Interviewer: This site on RimM, a ribosome maturation factor from Betaproteobacteria, mixes greasy side chains with polar groups and exposed loop backbone. A binder has to cover the former while offering hydrogen bonds to the latter.

The target is: MSAENNSTTQLVPMGKVGRPYGLTGAVHLYPYSQDAQTLLKSKTLLIGAVTFDVTRSRRHGDSIVAQLVGVDSPEAAAKLTNKEVLVDRALFAALPDGEYYWLDLIGLTCTNGDRVFGEISEIFESGAHPILRVKQASGVDELIPFVDAIVRSVSLAERRVDVDWEGLE

The starting nanobody is: EVKLVESGGGLVQPGGSLRLSCAASGSISRMLIMGWYRQTPGKQRDLVADIFSNGHPLYGDSVKGRFTISRDNTKNTVYLQMNSLKPEDTAVYYCYGMYRSGEDYWGQGTQVTVSS

The predicted pose of the binder on its target:
Amino acid sequence: MSAENNSTTQLVPMGKVGRPYGLTGAVHLYPYSQDAQTLLKSKTLLIGAVTFDVTRSRRHGDSIVAQLVGVDSPEAAAKLTNKEVLVDRALFAALPDGEYYWLDLIGLTCTNGDRVFGEISEIFESGAHPILRVKQASGVDELIPFVDAIVRSVSLAERRVDVDWEGLE
Amino acid sequence: EVKLVESGGGLVQPGGSLRLSCAASGSISRMLIMGWYRQTPGKQRDLVADIFSNGHPLYGDSVKGRFTISRDNTKNTVYLQMNSLKPEDTAVYYCYGMYRSGEDYWGQGTQVTVSS
């Protein structure tokens, strides 16, 4: 059994614990984000400063129903109600090449070769596409579609997104 | 305010062709994205085709090879050439545009009906 490092700044709030589900100590989890898949796939949750291993989880309407090791009764489950659920960023599922969590793109520098636009502050959808909002030194944001036709490379290691983009206006 | 006005919709037999036009009241040379979406009652709008400011088009899987998007910046117009039409292509087709400022606009839609 390895000890967890409680000083990590990589914990990501993912939702809240709802009421108990059933008679065996399962709980409802309500995701904060529209991407409940990360929470559903998580095998370890931090709730109320305590780490819980997940033995089983599945979608249930607008929530996830999860069974947690050591939470074996409705009374035990009820003690977790309304507490925030956090997941260690290091435990997020790996994505296929060319796919990225949006939170990993925030703060990266966006460039076109030697031209620096600035840092990505936000990602939002417009039409069918993710759009990067890039804060420039001028104070005027640059909006850049995050699509294969425009994005040449993403380097999390170099903290850089290189794009084929003119940047005028 | 920019207005997008679609035209060219109508009734056509399966296997036929239509050309949709979207005229913009402002310059389209400044748009990040222009494109076409379609919607059947009770469903979300689906991407049909986009064309980005760098000229690259993108097509939905169900229309690839049958539809072609193009733009004419001198006429401030985006076109959708629709060939080999199927009954499944029946929908209201909306023109979409997004300026570099982040403002986006939708047209009022034009009905395309593919029926024998």

How do they meet?

Designer: The binder's Leu32 rests on the target's Leu143, Pro145 and Trp165, and Phe52 on His129 and Val147. Asp50 hydrogen-bonds to His129, while Tyr37 and Tyr96 bond to the stretch from Ser126 to Ala128. Numbering is sequential along each chain, so anything above 116 belongs to the target. All structures and outcomes here are computed, not measured in a lab.

Interviewer: Taking that as the parent, the best design so far, what does N54H+Y96I+S101R+D104R do?

Designer: It comes out far behind in the prediction, with no reliable pose. Isoleucine cannot make Tyr96's hydrogen bonds to the target's Ser126 and Gly127. That may matter, but the other edits, at lightly touching positions, also add bulk and positive charge.

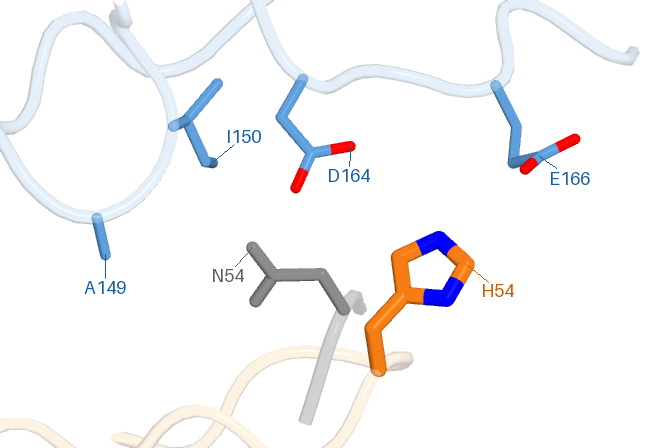
N54H laid onto the parent's pose near Ala149, Ile150 and Asp164, with the old side chain gray, the new one orange and target residues blue. Throughout, dashed lines are the polar contacts of just the one model drawn; the text counts only contacts that most of the models share.

Interviewer: And L32I+F52T+L58Y?

Designer: It is about level in the prediction, so the parent stays. Ile32 trades the target's Pro145 for Ile131 and Leu168. Thr52 moves to Pro145 and Ile150, while Tyr58 takes over packing against His129. Some packing on Gly127 and Ala128 disappears, and the gains and losses seem to cancel.

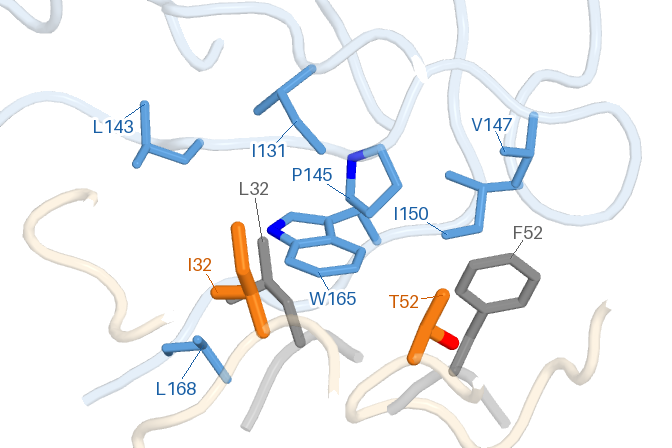
L32I and F52T among the target's Ile131, Pro145, Ile150 and Trp165.

Interviewer: What about D50Y+R100T?

Designer: That is a much poorer predicted binder, with no dependable placement. A bulky ring replaces the carboxylate that bonded to the target's His129, and threonine may be too short to reach Leu168 as Arg100 does. Either could be responsible.

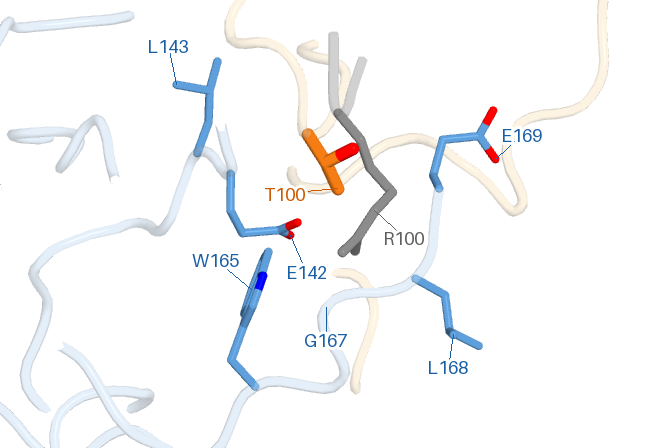
R100T laid onto the parent's pose near the target's Leu168 and Glu169.

Interviewer: How does R30N+I33L+F52Y+L58I fare?

Designer: It comes out behind in the prediction, and its pose is uncertain. Only Phe52 had substantial contacts, with the target's His129 and Val147. An added hydroxyl might fit poorly there, but the contacts don't settle the cause.

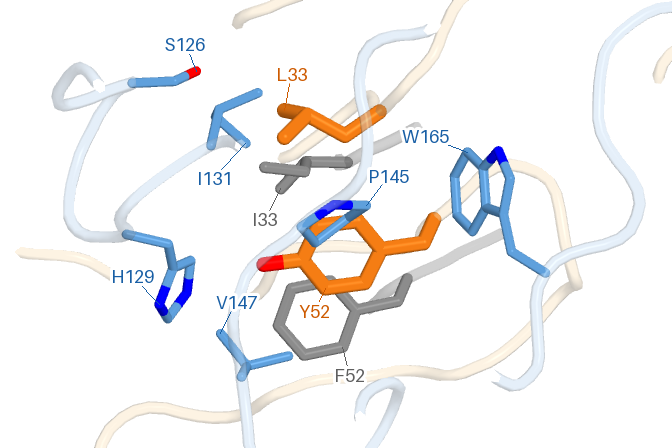
F52Y and I33L near the target's His129, Ile131, Pro145 and Val147.

Interviewer: And D50T+Y96A+R100M?

Designer: Those edits are expected to reduce affinity, and no clear pose emerges. They alter the binder's partners for His129, Ser126 and Leu168 together. Alanine removes the whole ring at 96, though its share of the loss is unknown.

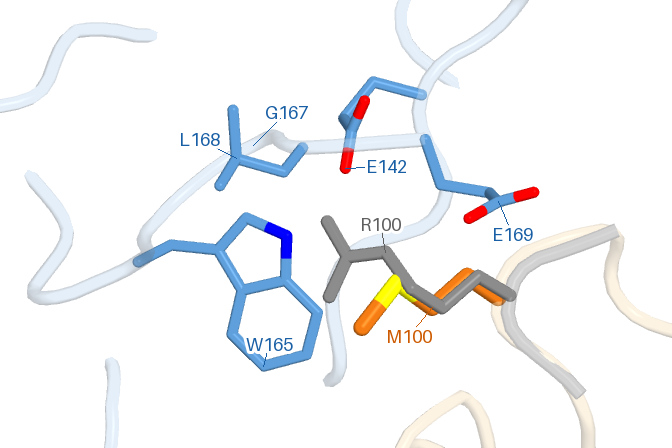
R100M laid onto the parent's pose near the target's Trp165, Leu168 and Glu169.

Interviewer: What happens with R30K+L32V?

Designer: This comes out ahead in the prediction and becomes the parent. The smaller Val32 keeps the target's Pro145 and Trp165 but gives up Leu143, which the binder's Met98 picks up. Lys30 grazes Leu168 and Glu169, where arginine had no consistent contact. Valine may let the surfaces settle together, although neither edit is isolated.

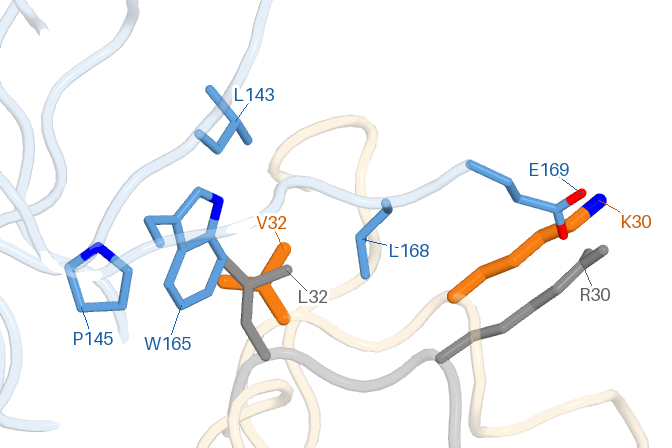
L32V and R30K beside the target's Pro145, Trp165, Leu168 and Glu169.

Interviewer: From there, K30R+M98L+D104E?

Designer: It is a better predicted binder and becomes the parent, with arginine back at 30. Asp104 only brushed the target's Ser126. Glu104, one carbon longer, packs against it and hydrogen-bonds to it and to the Gly127 backbone. That reach plausibly helps, even as Leu98 keeps only Ser126 and Ile131 among methionine's partners and Asn54 loses a bond to the Asp164 backbone.

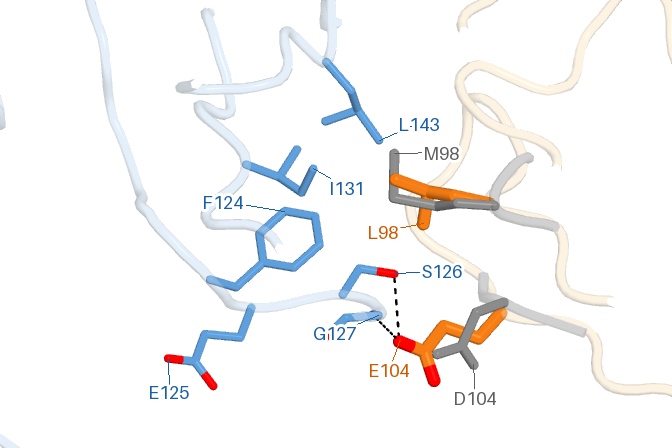
M98L and D104E near the target's Ser126, Gly127 and Ile131.

Interviewer: What of S53W+L98M+R100L?

Designer: It falls far behind in the prediction, without a trustworthy pose. Methionine served at 98 earlier, so suspicion falls on the others. Tryptophan may crowd the target's Trp165 and Leu168, which Ser53 just skimmed, and leucine lacks Arg100's length and charge.

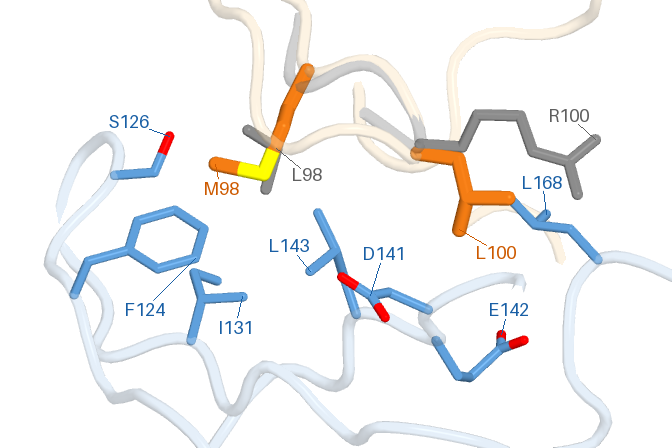
L98M and R100L laid onto the parent's pose near the target's Ile131, Leu143 and Leu168.

Interviewer: And S53R+Y96W+L98G?

Designer: Expect greatly reduced affinity, with the placement again unresolved. Glycine removes the side chain covering the target's Ile131, tryptophan changes the ring fitted against Ser126 and Gly127, and position 53 gains bulk. Their effects cannot be separated.

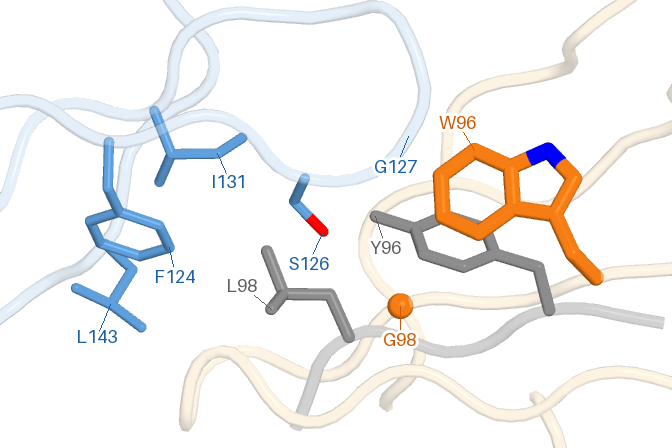
Y96W and L98G beside the target's Ser126, Gly127 and Ile131.

Interviewer: How about I33L+L98Y+S101T+E104M?

Designer: This is a far poorer predicted binder with no settled pose. Methionine cannot reproduce Glu104's hydrogen bonds to the target's Ser126 and Gly127. Tyrosine may be too large against Ile131, and leucine reshapes the side chain that lay on Pro145.

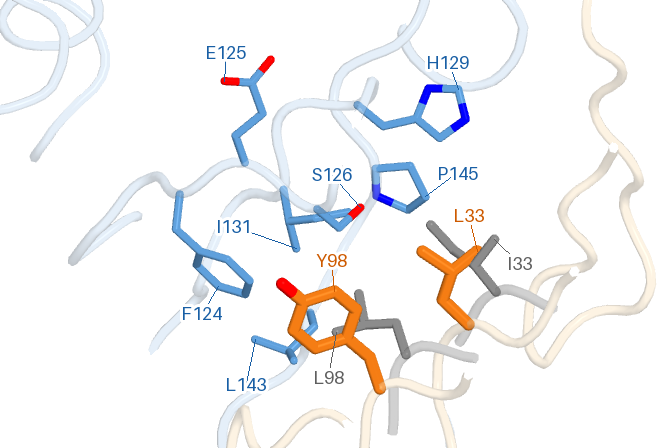
L98Y and I33L near the target's Ser126, Ile131 and Pro145.

Interviewer: What does L58Q+Y99T+G102L give?

Designer: It comes out far behind in the prediction. Leu102 gains packing on the target's Phe124, Arg133 and Leu143, and Gln58 still meets His129. However, Ile33 leaves Pro145, and Tyr96 loses its bond to the Ser126 backbone. Perhaps replacing the flexible glycine shifts CDR3, the third binding loop, so that new contacts cost existing ones.

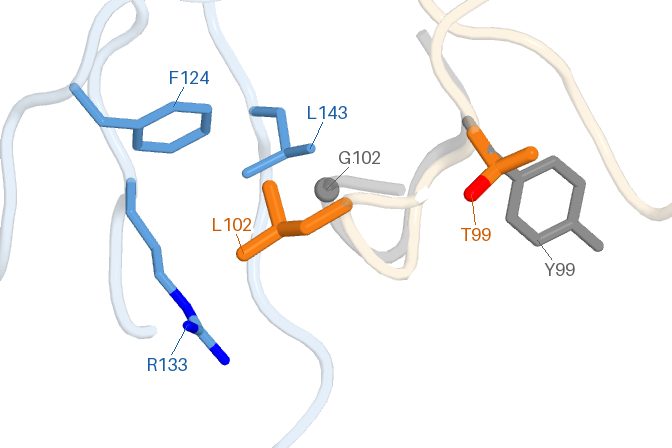
G102L and Y99T near the target's Phe124, Arg133 and Leu143.

Interviewer: And S53G+H56S+L58V+S101T?

Designer: These edits are expected to enhance affinity, and this becomes the parent. The edited residues touch the target only lightly, and Val58 even eases off His129. The gains lie nearby: the binder's Val32 reaches Leu168, Phe52 reaches Ala149, and Asn54 reaches Ile150. Smaller residues in CDR2, the second binding loop, may let their neighbors approach more closely.

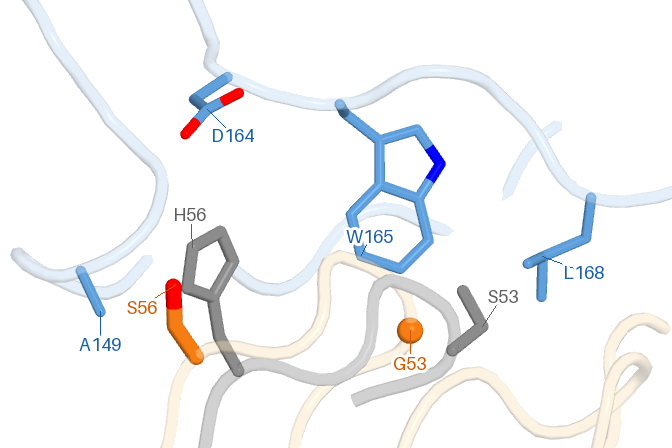
S53G and H56S near the target's Ala149, Asp164, Trp165 and Leu168.

Interviewer: What about D50E+F52W+S56G+G102S?

Designer: It is a much poorer predicted binder. Glu50 keeps the bond to the target's His129, Trp52 trades His129 for Trp165, Ser102 bonds to Arg133, and Arg100 gains a salt bridge to Glu142. But Val32 leaves Pro145, and Asn54 loses Ile150 and its restored bond to the Asp164 backbone, bonding to Gly167 instead. The larger side chains may displace their neighbors.

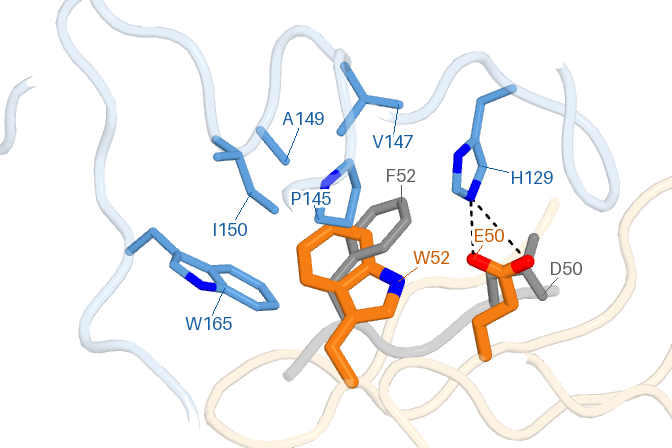
F52W and D50E beside the target's His129, Pro145, Ile150 and Trp165.

Interviewer: And S29G+G53D?

Designer: That comes out behind in the prediction. Gly29 loses a faint touch on the target's Leu168. Asp53 packs against Trp165, but the contacts just gained by Val32, Phe52 and Asn54 all disappear. This suggests that bulk at 53 holds the surfaces apart, consistent with the tryptophan and arginine designs, though 29 changes too.

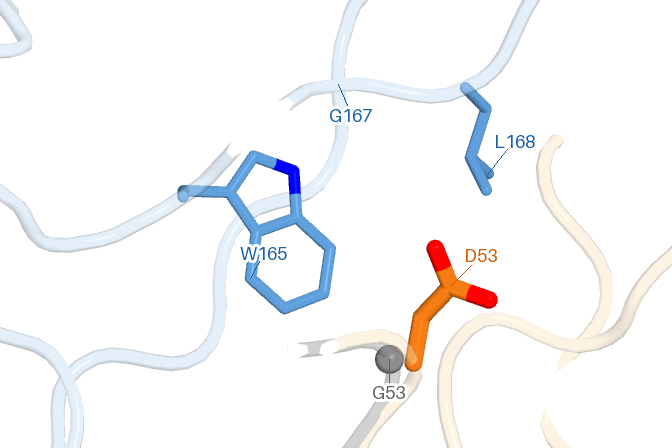
G53D beside the target's Trp165, Gly167 and Leu168.

Interviewer: How does D50N+Y96F compare?

Designer: Predicted affinity is essentially unchanged, and the parent stays. Asn50 still bonds to the target's His129, so a charge seems unnecessary there. Phe96 loses tyrosine's hydrogen bonds but stays against Gly127. Tyr37 switches its backbone bond from Ala128 to Gly127, and Ile33 leaves Pro145. The ring at 96 may matter more than its hydroxyl.

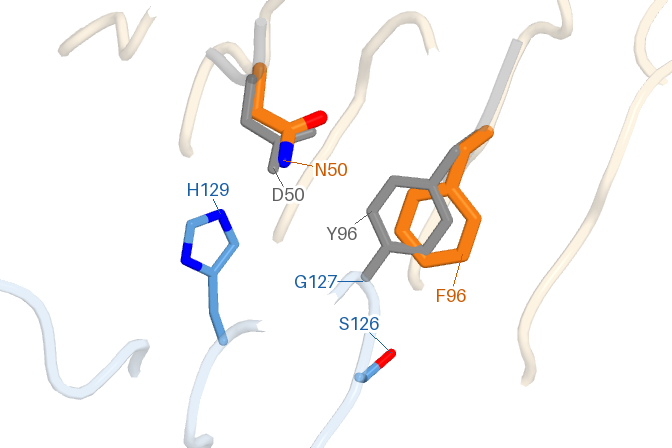
Y96F and D50N beside the target's Ser126, Gly127 and His129.

Interviewer: And I33F+T101Y?

Designer: It ties with the parent in the prediction and is not carried forward. Phe33 exchanges the target's Pro145 for Ser126, His129 and Ile131, while Tyr101 only brushes Val140 and Leu143. Arg100 gains a bond to the Leu168 backbone, but Tyr96 and Glu104 each lose some contact with Ser126, apparently an even trade.

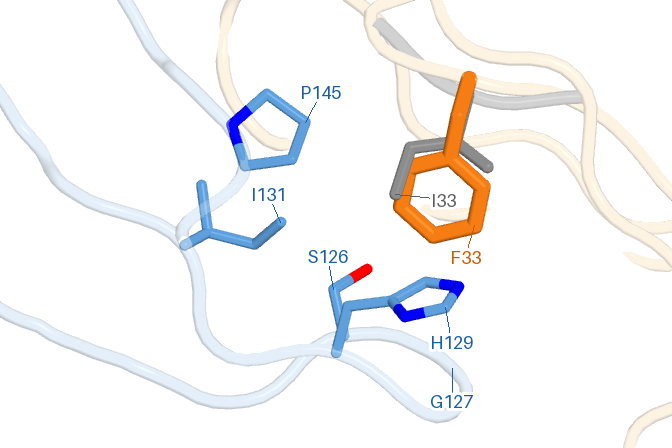
I33F among the target's Ser126, His129, Ile131 and Pro145.

Interviewer: Which design is best overall?

Designer: The one carrying L32V+S53G+H56S+L58V+M98L+S101T+D104E. It comes out far ahead of the start in the prediction, with a confidently modelled interface.

Its sequence is: EVKLVESGGGLVQPGGSLRLSCAASGSISRMVIMGWYRQTPGKQRDLVADIFGNGSPVYGDSVKGRFTISRDNTKNTVYLQMNSLKPEDTAVYYCYGLYRTGEEYWGQGTQVTVSS

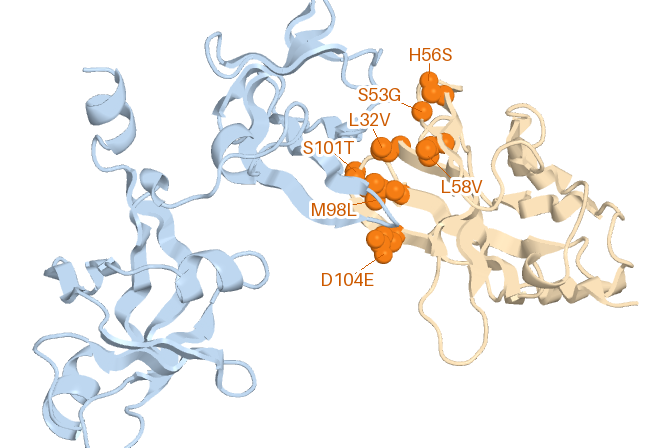
The final complex, with the target pale blue, the binder pale orange and side chains that differ from the start as orange spheres.

Interviewer: So what does this target want from a binder?

Designer: The predictions favor moderately sized hydrophobic side chains over its greasy surface. The binder's Val32 covers Leu143, Pro145, Trp165 and Leu168, while Leu98 covers Ile131. Phe52 spans His129, Pro145, Val147, Ala149 and Ile150, although threonine is tolerated alongside other edits.

Around that surface, they favor polar groups of suitable reach: aspartate or asparagine at 50 for His129, Asn54 for the Asp164 backbone, and Glu104 for Ser126. Tyr37 and a tyrosine or phenylalanine at 96 lie against the Gly127 loop. Arg100 packs on Leu168 and forms a salt bridge with Glu169.

They also favor small residues at 53 and 56, and disfavor designs that enlarge 52 or 53, replace Arg100 or Gly102, or put glycine or tyrosine at 98. Because edits come in groups, each preference is an inference. Across these predictions, an added contact is a poor bargain when it pulls neighboring residues off the target.